# Minibinder variants against a DUF1840 domain-containing protein

The target is a DUF1840 domain-containing protein from Gammaproteobacteria.

Target sequence: MVTFKTNSHRNIDMFTGDAHAMLKLMGLSTTVPSALRAEDVPAALERLQQAIENIQTPPQTMEPDEAEEEGDEADKPIALKTRAEPLIGLLATAARANEHVIWE

Starting binder sequence: SERAKAVKVFRAIFMAMDSILKKKLSPEDYNKLSDEVFDKLHEMIQNGASPKELVKEFRKAVSKYIKDDPEIKELFKELEEIAA

This is the structural model for those sequences.
Amino acid sequence: MVTFKTNSHRNIDMFTGDAHAMLKLMGLSTTVPSALRAEDVPAALERLQQAIENIQTPPQTMEPDEAEEEGDEADKPIALKTRAEPLIGLLATAARANEHVIWE
Amino acid sequence: SERAKAVKVFRAIFMAMDSILKKKLSPEDYNKLSDEVFDKLHEMIQNGASPKELVKEFRKAVSKYIKDDPEIKELFKELEEIAA
Repeated sequence: MVTFKTNSHRNIDMFTGDAHAMLKLMGLSTTVPSALRAEDVPAALERLQQAIENIQTPPQTMEPDEAEEEGDEADKPIALKTRAEPLIGLLATAARANEHVIWE
Repeated sequence: SERAKAVKVFRAIFMAMDSILKKKLSPEDYNKLSDEVFDKLHEMIQNGASPKELVKEFRKAVSKYIKDDPEIKELFKELEEIAA
């Protein structure tokens, strides 16, 4: 279990596997305890959001006639985005408040 | 345990940076303090620094900018209690 913390938001607990996946998508260390500078929070949030969007939206070179979107896309992207939403909320709050983010 | 105390001190320091120190210093001085605290303490916690070592380094960094402030004195009393 990894817990993300900032002053102006409730703590967000994540299973270690999910937390490490989110940290890697943001280009951040998976070691604990660790911290993110207040000024770096907006860029980290953007990296997370963009990474989630890229996973949900396959390359445009795929044939549009194929039914790939109906099965796999609905299951995987929804689950990942849903699991990321609490952390996105914390990061957005920290960005607006210009606060550090700690995870432990 | 000592490691658990070090993690608590690490967290408390950054929360105090955001809630107390940011309001007491000019933006320029705060940025300098914040950079120093982040660089030093992040390395120290990764290298297994004790809770007391973390408090000592934070006190040294803060003392460059603030000398006789009752709120800062209270902050360090609280940090020392966690580290004890």

All structures here are generated by a model, and every binding effect is predicted from them rather than measured.

## 1. Position 17

Replacing M with N at position 17 makes predicted binding much weaker than for the starting design, which remains the incumbent. The binder's M17, in helix 1, only grazes target H100, yet the variant has no reliable docked arrangement. So light a contact does not explain the loss, though asparagine's poorer fit to helices may contribute.

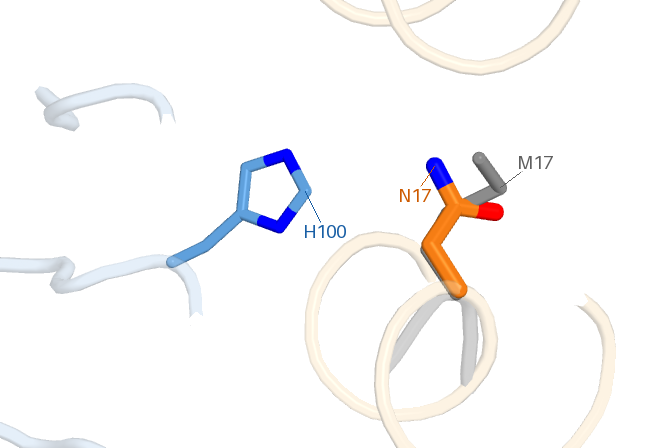
M to N at position 17 beside target H100, with the old side chain gray, the new one orange and target residues blue. The close-ups each come from a single predicted structure, whose polar contacts are dashed; a bond that most other predictions lack is treated as absent in the text.

## 2. Positions 35 and 38

With D to E at position 35 and F to M at position 38, computed binding goes down, and neither is kept. Both sit in helix 2. The binder's D35 forms a salt bridge with target R37, whereas the longer E35 merely rests against it, and the bridge from binder D39 also disappears. M38 still meets target A35, L36 and R37, as F38 does. Lost charge pairing is a plausible cause, but losing the ring may matter too.

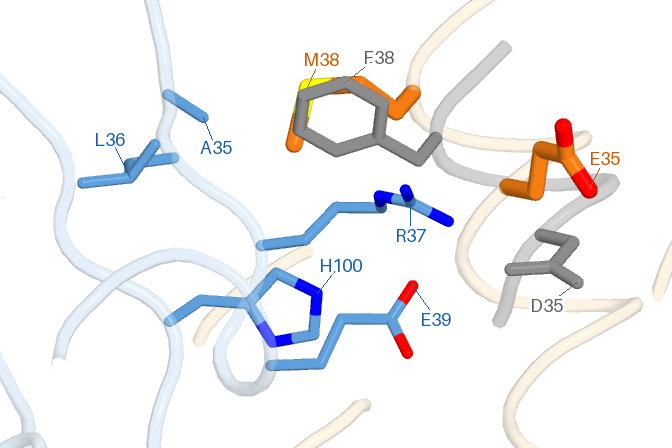
D to E at position 35 and F to M at position 38, with target A35, L36, R37 and E39.

## 3. Position 14

F to H at position 14 is expected to hurt binding badly, so the incumbent stands. The binder's F14 lies against target H100 and I102, and with histidine the model cannot place the binder with confidence. A smaller, more polar ring is probably a poor partner for the hydrocarbon side chain of I102.

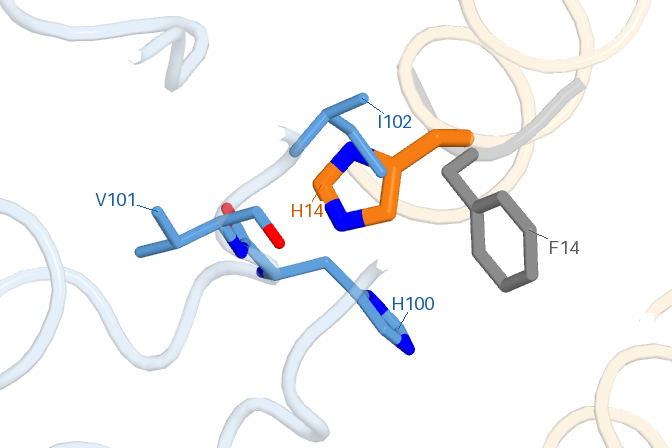
F to H at position 14, laid onto the earlier design's pose, near target H100, V101 and I102.

## 4. Position 19

Changing S to T at position 19 sharply lowers computed binding, and serine stays. The binder's S19 just brushes target N7, and the variant yields no dependable complex. Threonine's branching can strain a helix, but the contacts leave the size of this effect unexplained.

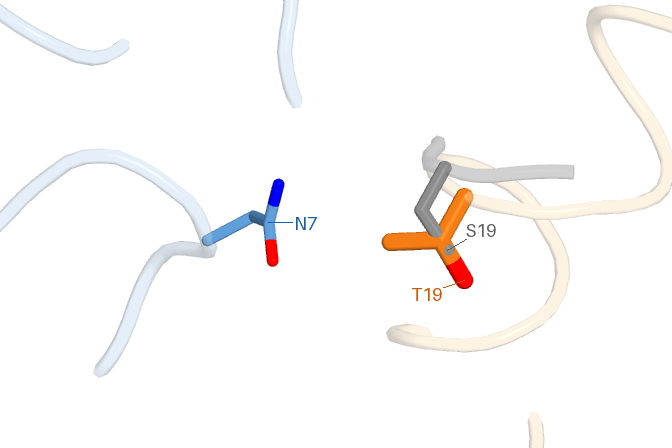
S to T at position 19, next to target N7.

## 5. Positions 22 and 39

The variant with K to Y at position 22 and D to A at position 39 has far weaker predicted binding and is dropped. In the incumbent, K22 hydrogen-bonds to the backbone of target A97 and N98, while D39 pairs with target R37. Tyrosine lacks lysine's flexible, charged tip, and alanine cannot form a salt bridge. No convincing pose emerges, and either replacement could be responsible.

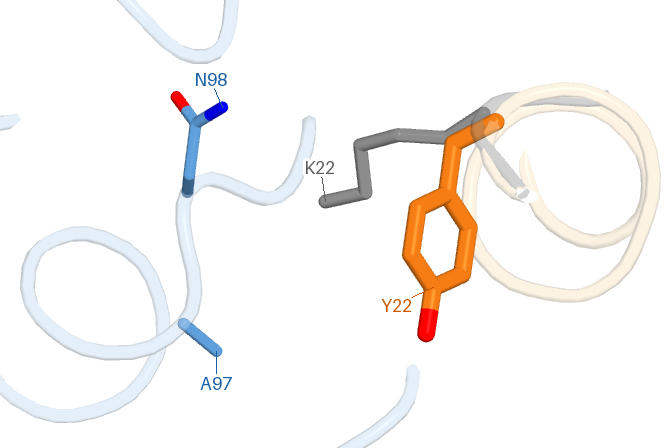
K to Y at position 22, laid onto the earlier design's pose, with target A97 and N98.

## 6. Position 10

Computed binding falls steeply with F to M at position 10, leaving the incumbent in place. The binder's F10 covers target P33, S34, A35 and I102, whereas the methionine variant has no trustworthy placement. Both residues are hydrophobic, which suggests that this patch needs the broad, rigid face of a ring.

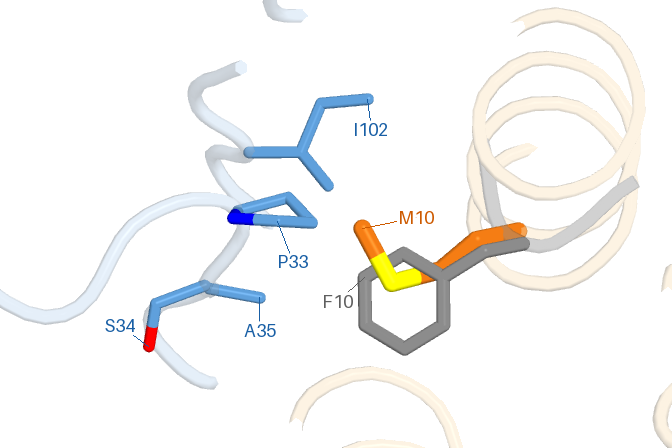
F to M at position 10, facing target P33, S34, A35 and I102.

## 7. Position 18

D to N at position 18 makes predicted binding stronger, and this variant becomes the incumbent. The binder's D18 lies against target E99 and H100, hydrogen-bonding to both the side chain and backbone of H100. N18 keeps the packing and the backbone bond but trades the side-chain bond for one to target N7. The neutral amide can donate as well as accept hydrogen bonds, and it removes a negative charge near E99, either of which could explain the gain. Nearby, binder F14 picks up target A35, although F10 slips off target I102.

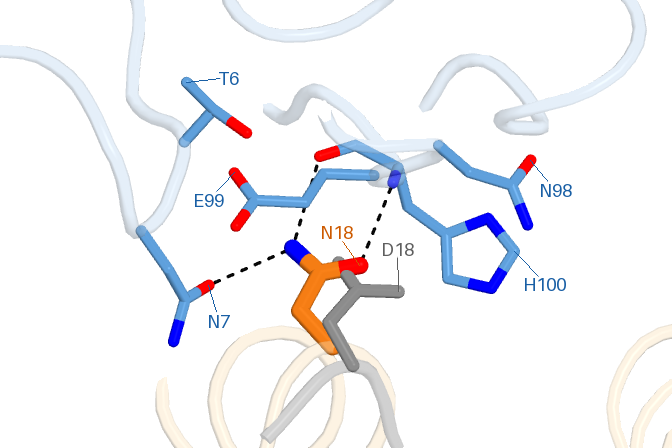
D to N at position 18, among target T6, N7, N98, E99 and H100.

## 8. Positions 45 and 74

Together, I to V at position 45 and E to K at position 74 are expected to help binding, and both join N18 in the incumbent. In helix 2, the smaller V45 rests on target P33 just as I45 does. Position 74, in helix 4, has no persistent target contact with either residue. Binder F10 regains target I102, and binder Q46 adds a hydrogen bond to target S34. Valine may let the helices settle differently, but its effect cannot be separated from the charge reversal.

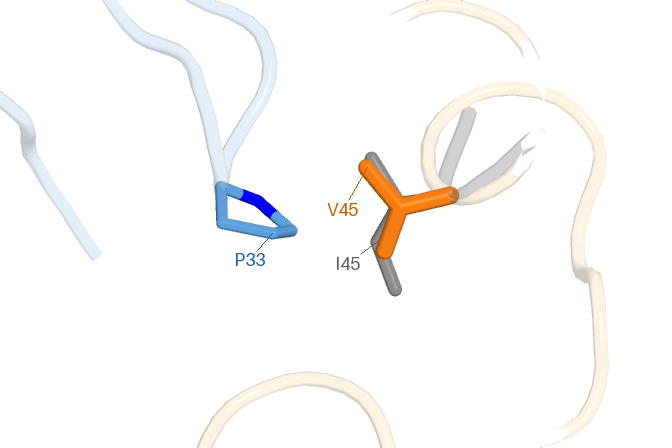
I to V at position 45, against target P33.

## 9. Positions 11 and 38

Predicted binding is weaker with R to K at position 11 and F to L at position 38, so both are discarded. K11 preserves the salt bridge to target E104 but loses arginine's packing against target K5 and I102. The binder's F38 spans target A35, L36, R37 and H100 in the incumbent, while L38 reaches only H100. Each replacement keeps the general chemistry but covers less of the target, which probably accounts for the decline.

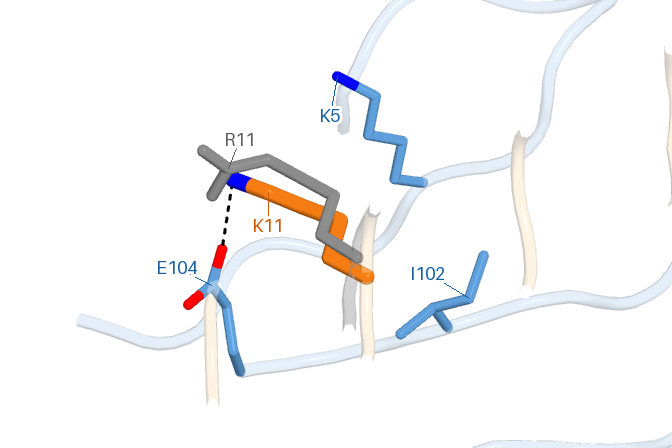
R to K at position 11, with target K5, I102 and E104.

## 10. Positions 11 and 17

Combining R to W at position 11 with M to N at position 17 sends computed binding far down, and the incumbent is unchanged. Tryptophan cannot reproduce the salt bridge from binder R11 to target E104, and the complex is too uncertain to read new contacts from. N17 alone has a similar effect in variant 1, so this says little about tryptophan itself.

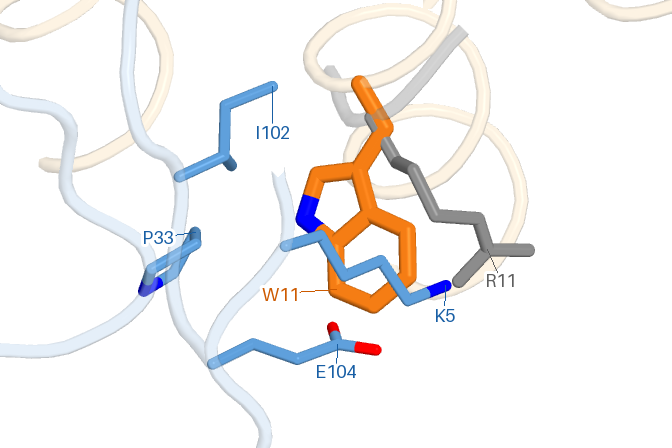
R to W at position 11, near target K5, P33, I102 and E104.

## 11. Positions 10 and 38

F to M at position 10 and F to M at position 38 are jointly expected to hurt binding severely, and both phenylalanines stay. Their rings meet the target stretch from P33 to R37, and without them no reliable pose is found. M10 alone does this in variant 6, whereas variant 2 still docks with M38, making position 10 the likelier cause.

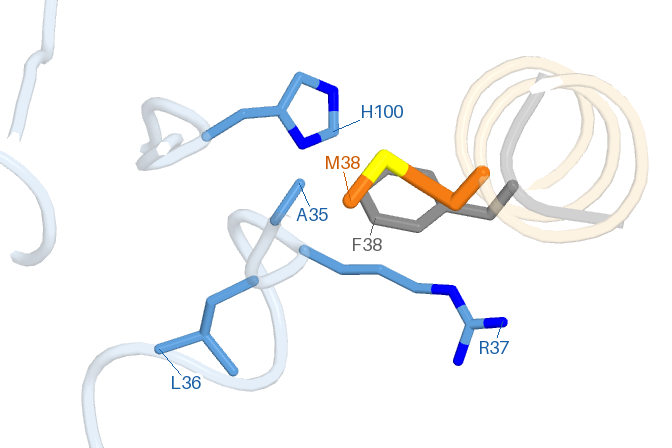
F to M at position 38, beside target A35, L36, R37 and H100.

## 12. Positions 11 and 15

With R to I at position 11 and M to D at position 15, predicted binding is much weaker, and the variant is set aside. I11 retains packing on target K5, I102 and E104 but forfeits the salt bridge. The binder's M15 lies across target K5, T6, N7 and I102, with a backbone hydrogen bond involving N7, while the short, charged D15 scarcely reaches I102. Binder N18 also loses its bond to N7. Both the missing charge pair and the loosened hold on this loop probably contribute.

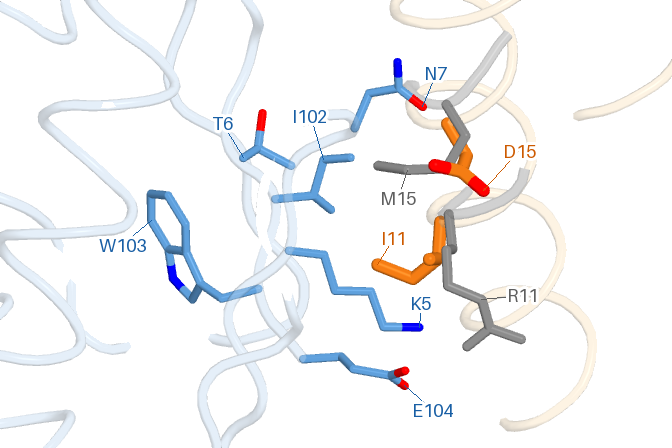
R to I at position 11 and M to D at position 15, with target K5, T6, N7, I102 and E104.

## 13. Positions 19 and 30

Computed binding drops with S to D at position 19 and Y to E at position 30, so the incumbent holds. Like serine, D19 makes only glancing contact with target N7. In helix 2, the binder's Y30 hydrogen-bonds to target H100, whereas E30 has no lasting contact. That is the clearer structural loss, although the sensitivity of position 19 in variant 4 keeps D19 under suspicion.

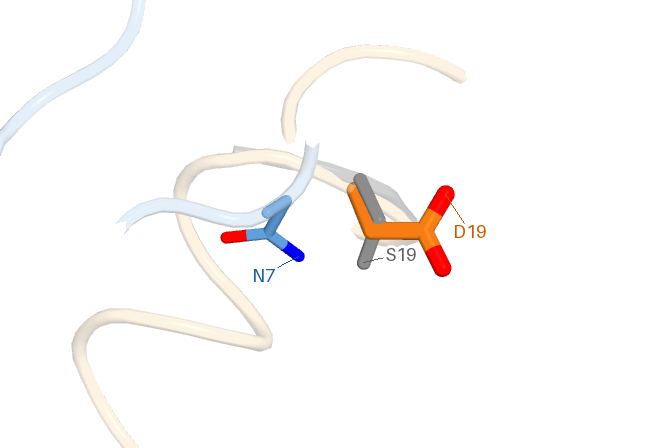
S to D at position 19, alongside target N7.

## 14. Position 34

S to I at position 34 is expected to hurt binding and is not carried forward. The binder's S34, in helix 2, is only just within reach of target H100. I34 packs against it, as binder M17 now does, but binder F14 loses H100 and binder F10 loses target I102. The added bulk seems to gain a peripheral contact at the expense of central aromatic packing.

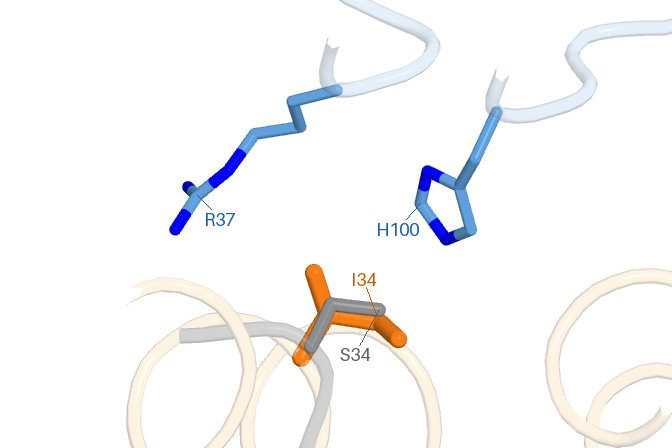
S to I at position 34, near target R37 and H100.

## 15. Positions 30 and 38

Y to F at position 30, paired with F to H at position 38, weakens predicted binding, and the incumbent remains. Without the hydroxyl, F30 cannot hydrogen-bond to target H100 and only skims it and N98. H38 gains a hydrogen bond to the backbone of target A35 but gives up packing on target L36 and H100. Both replacements loosen contact with H100, a plausible shared reason for the result.

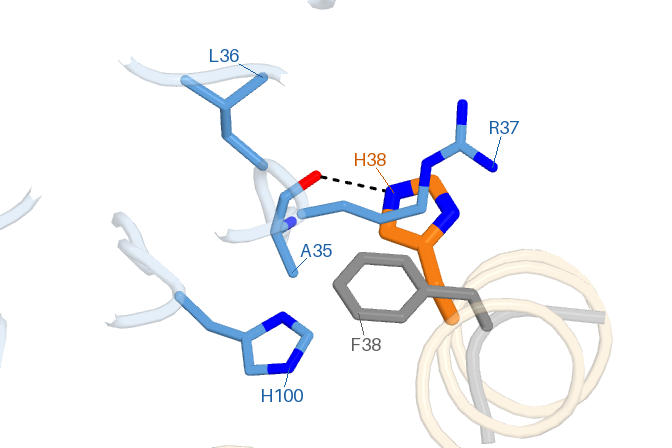
F to H at position 38, with target A35, L36, R37 and H100.

## 16. Positions 10 and 42

Computed binding goes up with F to W at position 10 and H to V at position 42, and both enter the incumbent. W10 covers the same target residues as F10, namely P33, S34, A35 and I102, with a larger ring system. In helix 2, H42 packs on target S34 and hydrogen-bonds to the backbone of target A35, while V42 hardly meets either. Binder M17 now packs on target H100, and binder S34 hydrogen-bonds to target R37. A broader aromatic face fits the earlier result with methionine, but valine may also make room, so neither earns sole credit.

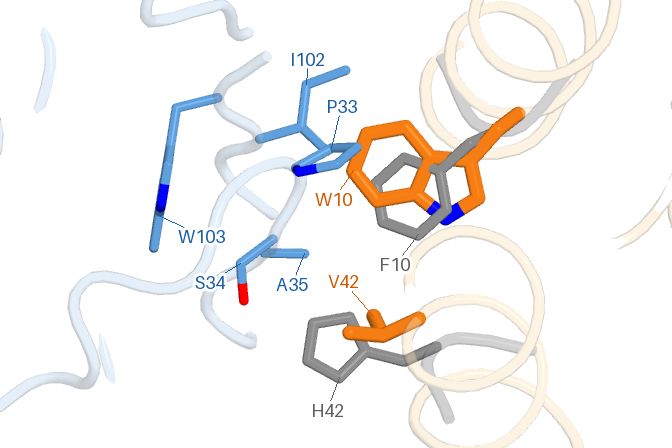
F to W at position 10 and H to V at position 42, with target P33, S34, A35 and I102.

## 17. Positions 15 and 30

The pairing of M to T at position 15 with Y to F at position 30 gives far weaker predicted binding and is rejected. T15 keeps the backbone hydrogen bond involving target N7 but loses methionine's packing on target T6, N7 and I102. F30 rests against target H100 without tyrosine's hydrogen bond, and binder S34 switches its bond from target R37 to H100. As in variant 12, shortening position 15 strips away packing, though again it is not the only change.

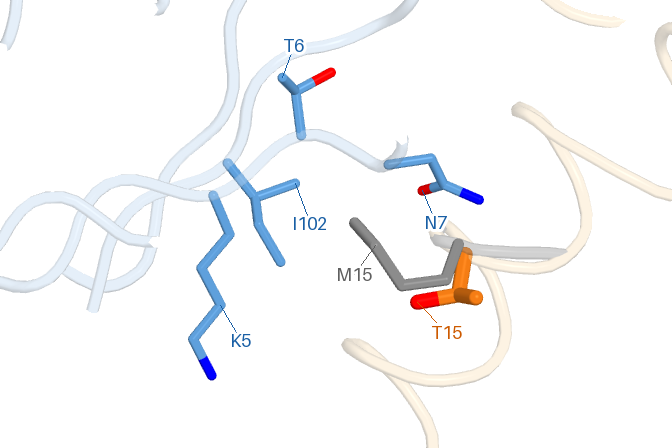
M to T at position 15, beside target K5, T6, N7 and I102.

## What the target wants from a binder

The best design overall is variant 16, with far stronger predicted binding than the start and a confidently modelled interface. It carries F to W at position 10, D to N at position 18, H to V at position 42, I to V at position 45 and E to K at position 74.

Final binder sequence: SERAKAVKVWRAIFMAMNSILKKKLSPEDYNKLSDEVFDKLVEMVQNGASPKELVKEFRKAVSKYIKDDPEIKKLFKELEEIAA

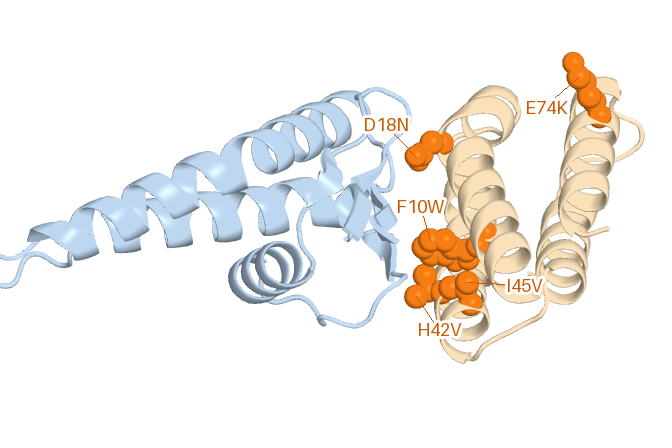
The whole final complex, with the target pale blue, the binder pale orange and side chains that differ from the start as orange spheres.

On binder helix 1, the predictions favor large aromatic rings at positions 10 and 14, covering target P33 to A35, H100 and I102. They favor arginine at 11 to combine packing with a salt bridge to target E104, and a long hydrophobic side chain at 15 against target T6, N7 and I102. A neutral amide at 18 links target N7 to the H100 backbone, while lysine at 22 reaches the backbone of target A97 and N98.

On helix 2, the favored pattern is tyrosine at 30 to hydrogen-bond with target H100, a small polar residue at 34, and phenylalanine at 38 across target A35 to R37. Aspartates at 35 and 39 pair with target R37, and valine is accommodated at 42 and 45. These preferences are less certain, since all but position 34 come from paired replacements.

The predictions argue against methionine at binder position 10, histidine at 14, short side chains at 15, extra bulk at 34 and removing the salt bridges. They also disfavor asparagine at 17 and threonine at 19, showing that a position with little target contact is not necessarily free to change.